Designing a nanobody against a TfoX N-terminal domain-containing protein

The target is a bacterial TfoX N-terminal domain-containing protein.

Target sequence: MAKPEHTPDPEVVAAFDAMIAGVPGVVRKGAQMPYVSVNGNMFASISKANVIGLRLGKVDLAEFLEAFETISFEGVPGHFMKEYAAVPYTLLAQPDTLRAWFARSYAHASALKPKATKR

Starting nanobody sequence: QVQLVESGGGLVQAGGSLRLSCAASGFTNFLAGNAWFRRAPGKEREFVAAIRFLSGTTYYADSVKGRFTISRDHAKNTVSLQMNSLRPEDTAVYYCAASTRLTSPYTSPEDYDYWGQGTRVTVSA

All structures and binding effects described here are computed, and none is measured.

1. Is the design with F27K, R52K and S55N expected to keep, gain or lose binding? Prediction: Likely to lose binding, so the starting sequence remains the baseline. There, in the binder's CDR2, Arg52 forms salt bridges with target Asp9 and Glu11, and Ser55 hydrogen-bonds to that same glutamate. Binder Phe27 only grazes target Glu69. The new design cannot be placed reliably, perhaps because these polar contacts are disturbed, even though lysine keeps the charge.

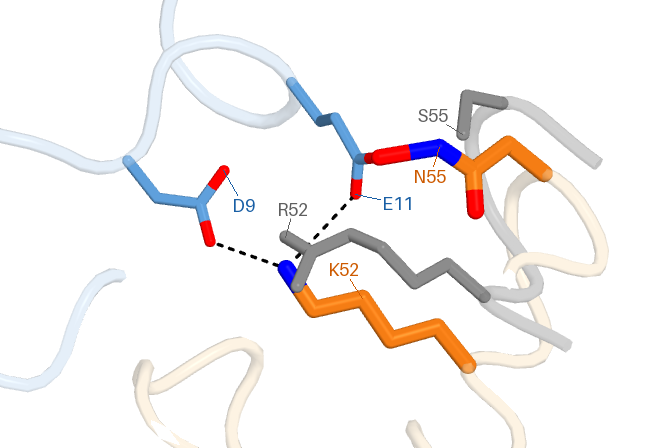
R52K and S55N beside target Asp9 and Glu11, with old side chains gray, new ones orange and target residues blue. These views use one predicted model apiece and draw its polar contacts as dashes; some don't hold up in repeat predictions, and the text doesn't count them.

2. Which direction does modelled binding move with L31I? Prediction: Upward, and this design becomes the baseline. Either side chain at this CDR1 position just brushes target Tyr89, and binder framework residue His74 loses its contact with target Thr90. The contacts do not explain the gain.

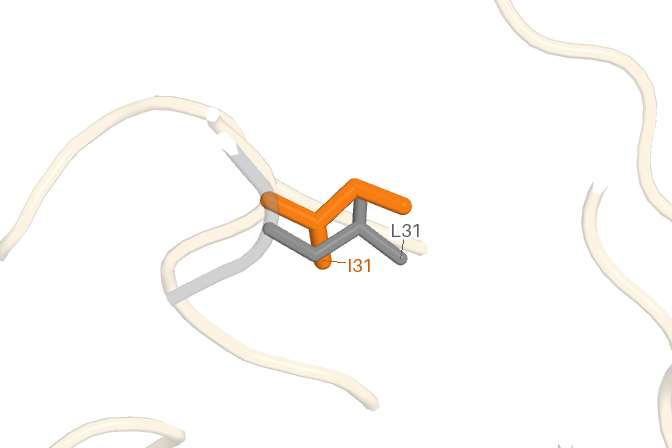
L31I, with no target residue close enough to draw.

3. With L102Y, S108R and P109E, is the binder predicted to hold onto the target as well as before? Prediction: Yes, and even better, so all three changes carry forward. In the binder's CDR3, Leu102 lies against target Asp9, Asn50 and Tyr89. Tyrosine keeps these partners, adds target Glu11 and Val12, and hydrogen-bonds through its backbone to Asn50. Binder positions 108 and 109 make no lasting contact, so the larger ring is a plausible cause, though it is not tested alone.

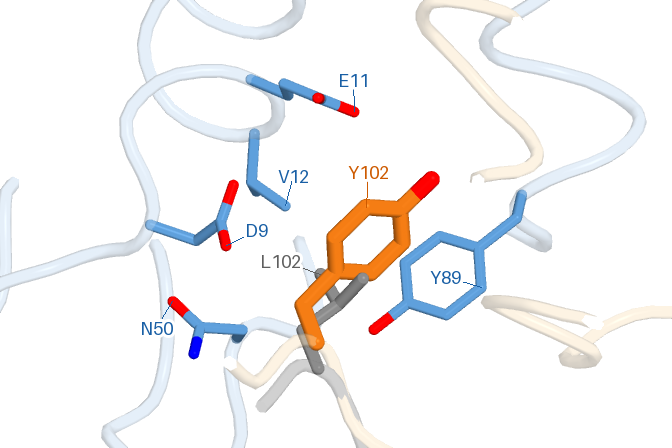
L102Y among target Asp9, Glu11, Val12, Asn50 and Tyr89.

4. Does the design with T103Q, P105A and Y106F lose computed affinity? Prediction: No, it gains affinity and becomes the baseline. Binder residue 103 skims target Asp9 before and after, while the other two CDR3 positions have no stable target partner. An effect on loop shape is possible, but the contacts offer no explanation.

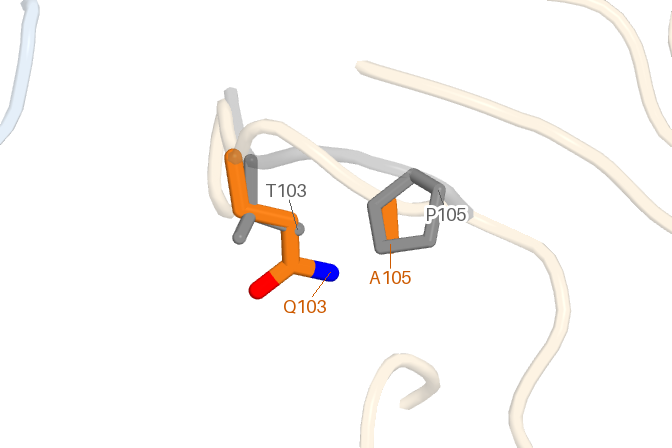
T103Q and P105A, with no target residue near enough to show.

5. If the binder carries F27M, L54R and Y102I, does its predicted binding get stronger? Prediction: No, it weakens greatly instead. The binder shifts, and its Phe53 leaves target Thr90. Binder Arg54 gives up leucine's contacts with target Glu11 and Val12, lying against Ala15 and Leu92 and bonding to the latter's backbone. Binder Ile102 retains only target Asp9 and Asn50, and binder Met27 has no lasting partner. Lost packing around target Val12 and Tyr89 probably contributes.

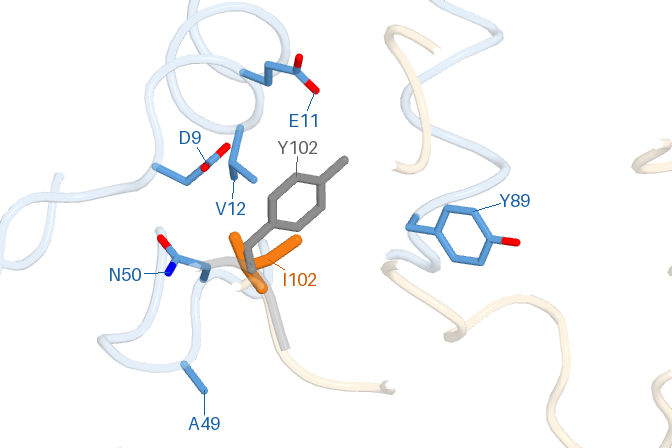
Y102I with target Asp9, Glu11, Val12, Ala49, Asn50 and Tyr89.

6. Should we expect the N34D design to keep, gain or lose binding? Prediction: Likely to keep it, and the baseline stays unchanged. Neither asparagine nor aspartate at this CDR1 position steadily touches the target, which may be why the added charge matters little.

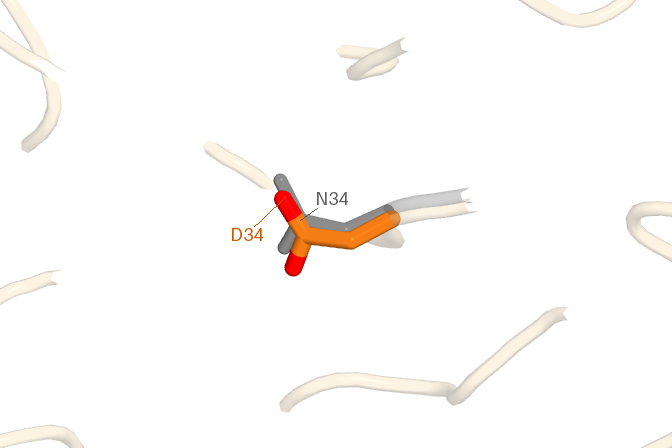
N34D, with no target residue within drawing range.

7. Which way does predicted binding move with N29S, R52Q and T57V? Prediction: Steeply downward. In the baseline, binder Asn29 in CDR1 hydrogen-bonds to the backbone of target Phe68, rests on Pro88 and makes backbone-to-backbone bonds with Tyr89 and Thr90. Serine may be too short to preserve this network, and glutamine cannot replace the salt bridges of binder Arg52. Binder Thr57 only grazes target Glu11. No dependable complex emerges, and the changes cannot be judged separately.

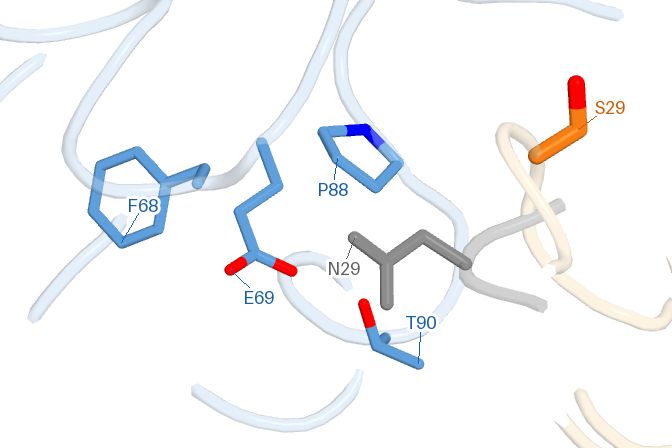
N29S laid onto the earlier design's pose, near target Phe68, Glu69, Pro88 and Thr90.

8. Is the design with N29D, L54E and Y102L expected to hold on as well as the baseline? Prediction: No, it holds on far less well. Its position on the target is uncertain. Aspartate lacks the amide hydrogens that binder Asn29 can donate to the target backbone, while glutamate in place of binder Leu54 would bring negative charge beside target Glu11. Removing the ring of binder Tyr102 may add to the cost.

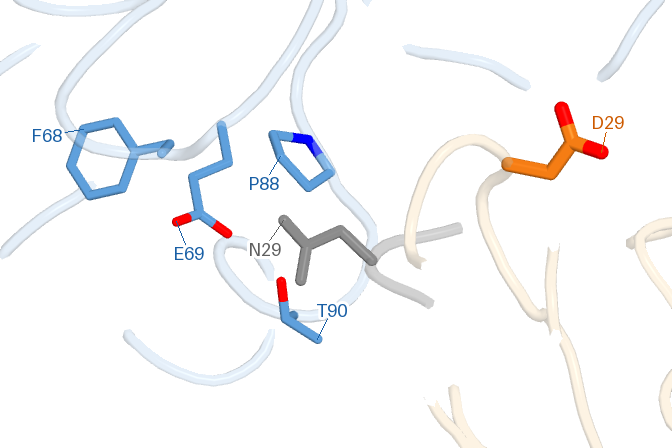
N29D overlaid on the earlier pose, with target Phe68, Glu69, Pro88 and Thr90.

9. Do F30L, I31V and S55Y cost the binder predicted affinity? Prediction: Yes, much affinity is lost. Binder Phe30 spreads across target Ala86, Val87, Pro88 and Tyr89, a largely nonpolar stretch that leucine may cover poorly. Tyrosine may also crowd the spot where binder Ser55 bonds to target Glu11, whereas binder Ile31 has little contact to lose. Without a reliable structure for this design, these remain inferences.

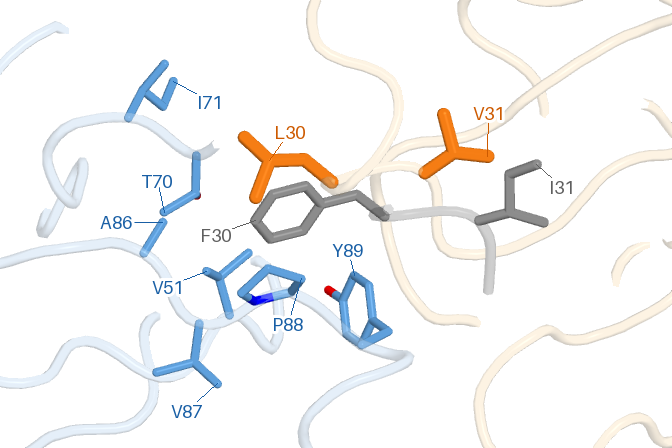
F30L and I31V near target residues including Ala86, Val87, Pro88 and Tyr89.

10. If the binder carries L54Y, S55F and Y102F, does modelled binding strengthen? Prediction: No, it weakens sharply. In the baseline, all three binder positions meet target Glu11, and positions 54 and 102 also share target Val12. Two new rings in CDR2 may overfill this area, and the hydroxyls of binder Ser55 and Tyr102 both disappear. No convincing bound arrangement is found.

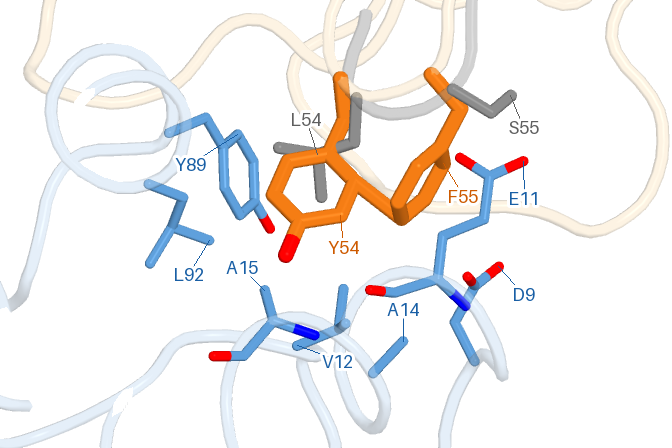
L54Y and S55F laid onto the earlier pose, near target residues including Glu11, Val12 and Leu92.

11. Is binding expected to be kept, gained or lost with F27A, R52Y and L54T? Prediction: Likely lost, by a wide margin. Tyrosine removes the charge that binder Arg52 offers target Asp9 and Glu11. Threonine gives less nonpolar surface than binder Leu54 for target Val12 and Leu92. Both seem costlier than losing the faint touch of binder Phe27, although the design cannot be positioned with confidence.

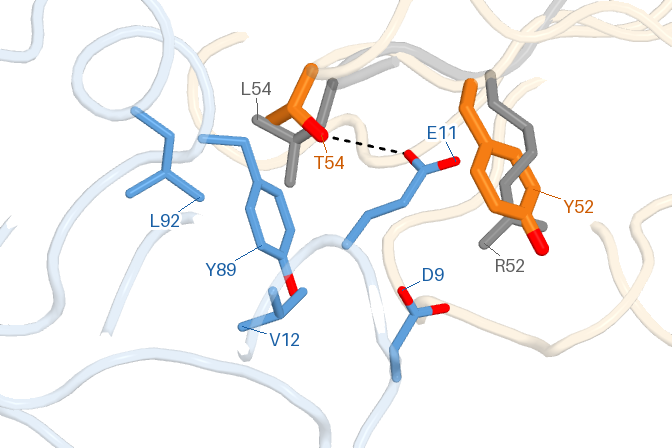
L54T and R52Y with target Asp9, Glu11, Val12, Tyr89 and Leu92.

12. With A32W, S55K and Q103H, does the modelled binder still hold on as well? Prediction: No, it holds on much less well. Binder Ala32 sits against target Tyr89, where tryptophan may not fit. Lysine removes the hydroxyl that binder Ser55 presents to target Glu11, while binder Gln103 has only a glancing contact with target Asp9 at stake. There is no trustworthy complex to show which matters most.

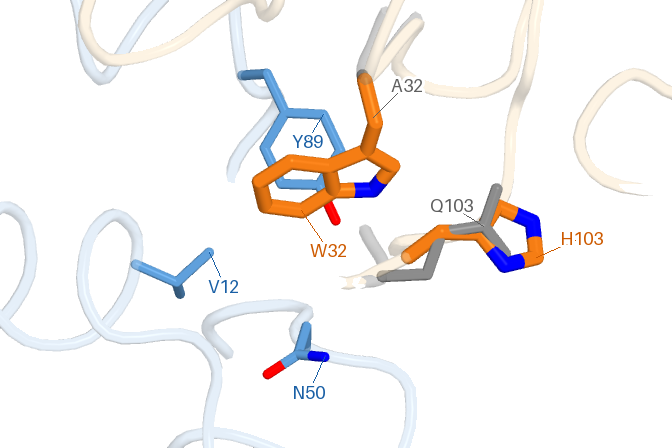
A32W and Q103H placed on the earlier pose, with target Val12, Asn50 and Tyr89.

13. Does the design with F53W, T100L and Y102L lose predicted affinity? Prediction: Yes, a great deal. At binder position 53, tryptophan keeps target Tyr89 and Thr90 and adds Ala93. However, binder position 100 loses its light touch on target Tyr89, and binder Leu102 no longer reaches target Glu11 or Val12. This fits a preference for tyrosine at 102 and shows that an added contact need not mean a better design.

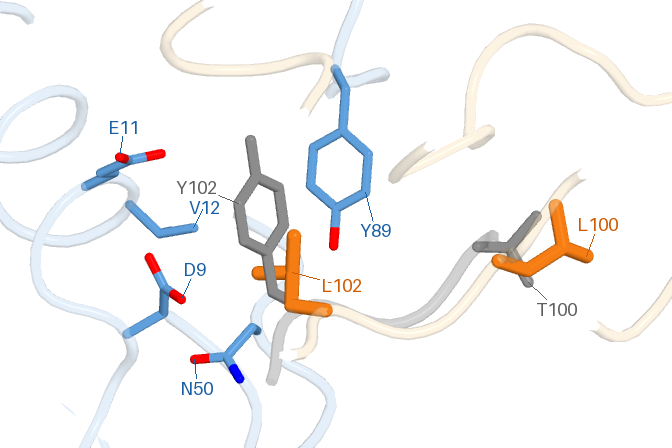
Y102L and T100L with target Asp9, Glu11, Val12, Asn50 and Tyr89.

14. In which direction does A32I move computed binding? Prediction: Far downward. Binder Ile32 still lies against target Tyr89, but binder Tyr102 loses its packing with target Val12 and Tyr89. Since this change comes alone, the loss traces to position 32, where a branched side chain probably crowds the neighbouring CDR3 contact.

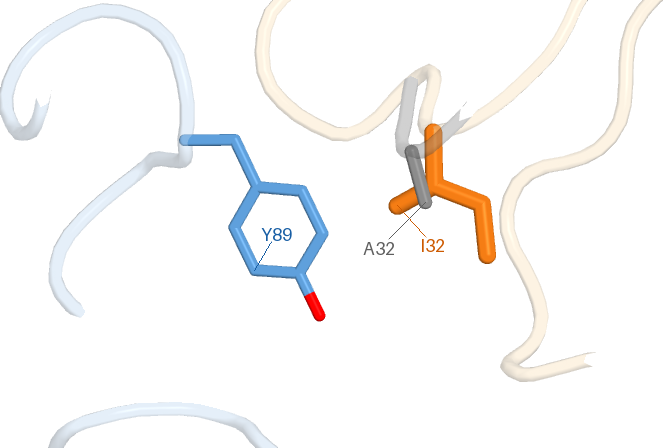
A32I beside target Tyr89.

15. If the binder carries S55K alone, is its binding expected to get stronger? Prediction: No, it weakens instead. Lysine keeps the backbone hydrogen bond and packing with target Glu11 but loses serine's side-chain hydrogen bond. A short, well-placed hydroxyl apparently suits this site better than a flexible positive charge.

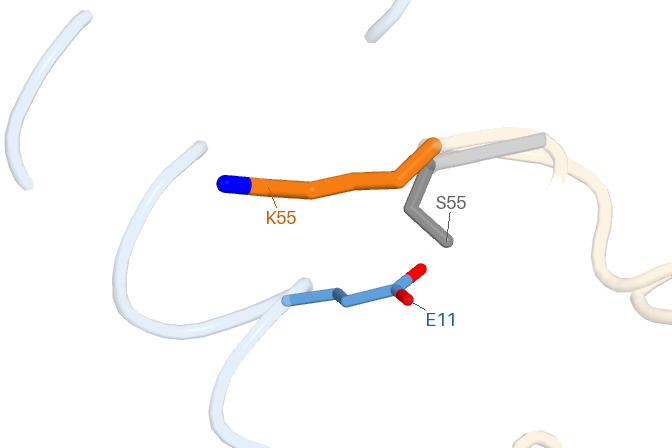
S55K beside target Glu11.

16. Is the R52N design expected to keep, gain or lose binding? Prediction: Likely to lose binding heavily. Short, neutral asparagine cannot reproduce the salt bridges from binder Arg52 to target Asp9 and Glu11, and no reliable placement remains. This single change is the clearest evidence that the arginine anchors the modelled interface.

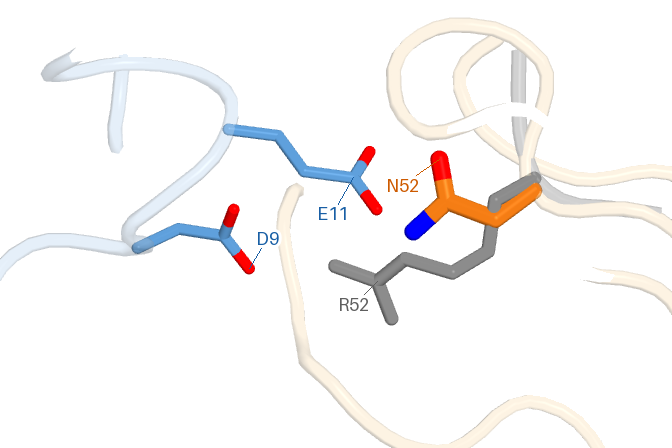
R52N superimposed on the earlier pose, with target Asp9 and Glu11.

17. Where does predicted binding move with F27H, G33A and R101V? Prediction: Upward, making this design the baseline. Binder position 27 gives up its slight contact with target Glu69, and binder positions 33 and 101 have no steady partner before or after. Binder Ser55 even loses its backbone bond to target Glu11, so the contacts leave the gain unexplained.

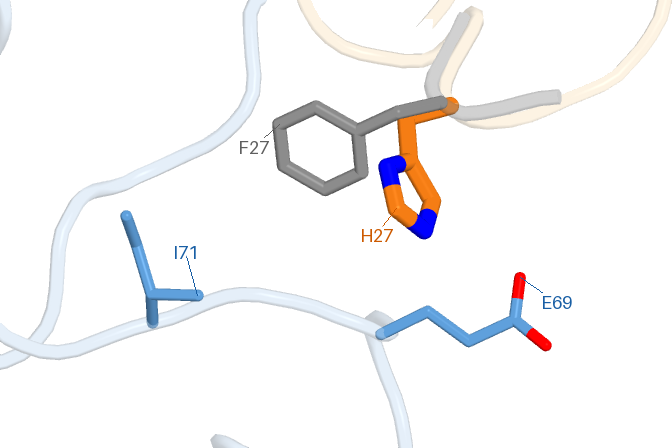
F27H near target Glu69 and Ile71.

Design 17 is the best overall, with predicted binding far better than at the start and a confidently modelled interface. It carries F27H, L31I, G33A, R101V, L102Y, T103Q, P105A, Y106F, S108R and P109E.

Final sequence: QVQLVESGGGLVQAGGSLRLSCAASGHTNFIAANAWFRRAPGKEREFVAAIRFLSGTTYYADSVKGRFTISRDHAKNTVSLQMNSLRPEDTAVYYCAASTVYQSAFTREEDYDYWGQGTRVTVSA

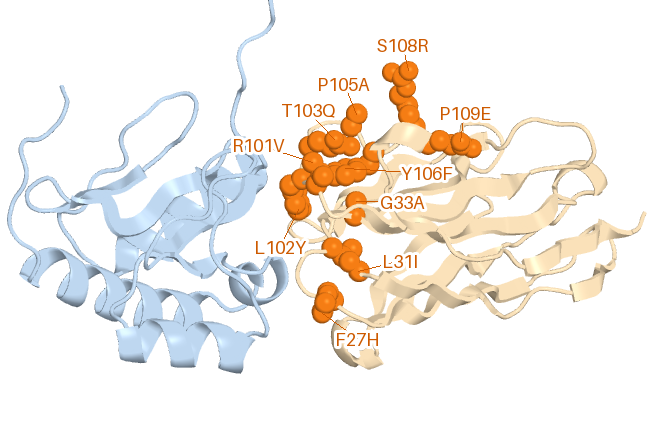
The whole final complex, with the target pale blue, the binder pale orange and side chains that differ from the start as orange spheres.

The predictions favor a binder that meets the target's acidic Asp9 and Glu11 with arginine at 52 and a small hydrogen-bonding serine at 55. They favor leucine at 54 against target Val12 and Leu92, and tyrosine at 102, which spans target Asp9, Val12 and Tyr89 and, in the final design, hydrogen-bonds to Glu11. Around target Pro88, Tyr89 and Thr90, the favored binder offers the amide of Asn29, the rings of Phe30 and Phe53, and a small Ala32.

Single changes argue against bulk at binder position 32, lysine at 55 and a short neutral residue at 52. Grouped changes suggest, less firmly, avoiding charge at 29 or 54, aromatic rings at 55 and aliphatic side chains at 102. Predicted gains also come with changes in CDR1 and CDR3 that hardly meet the target, making such positions reasonable places to vary while the main contacts are preserved.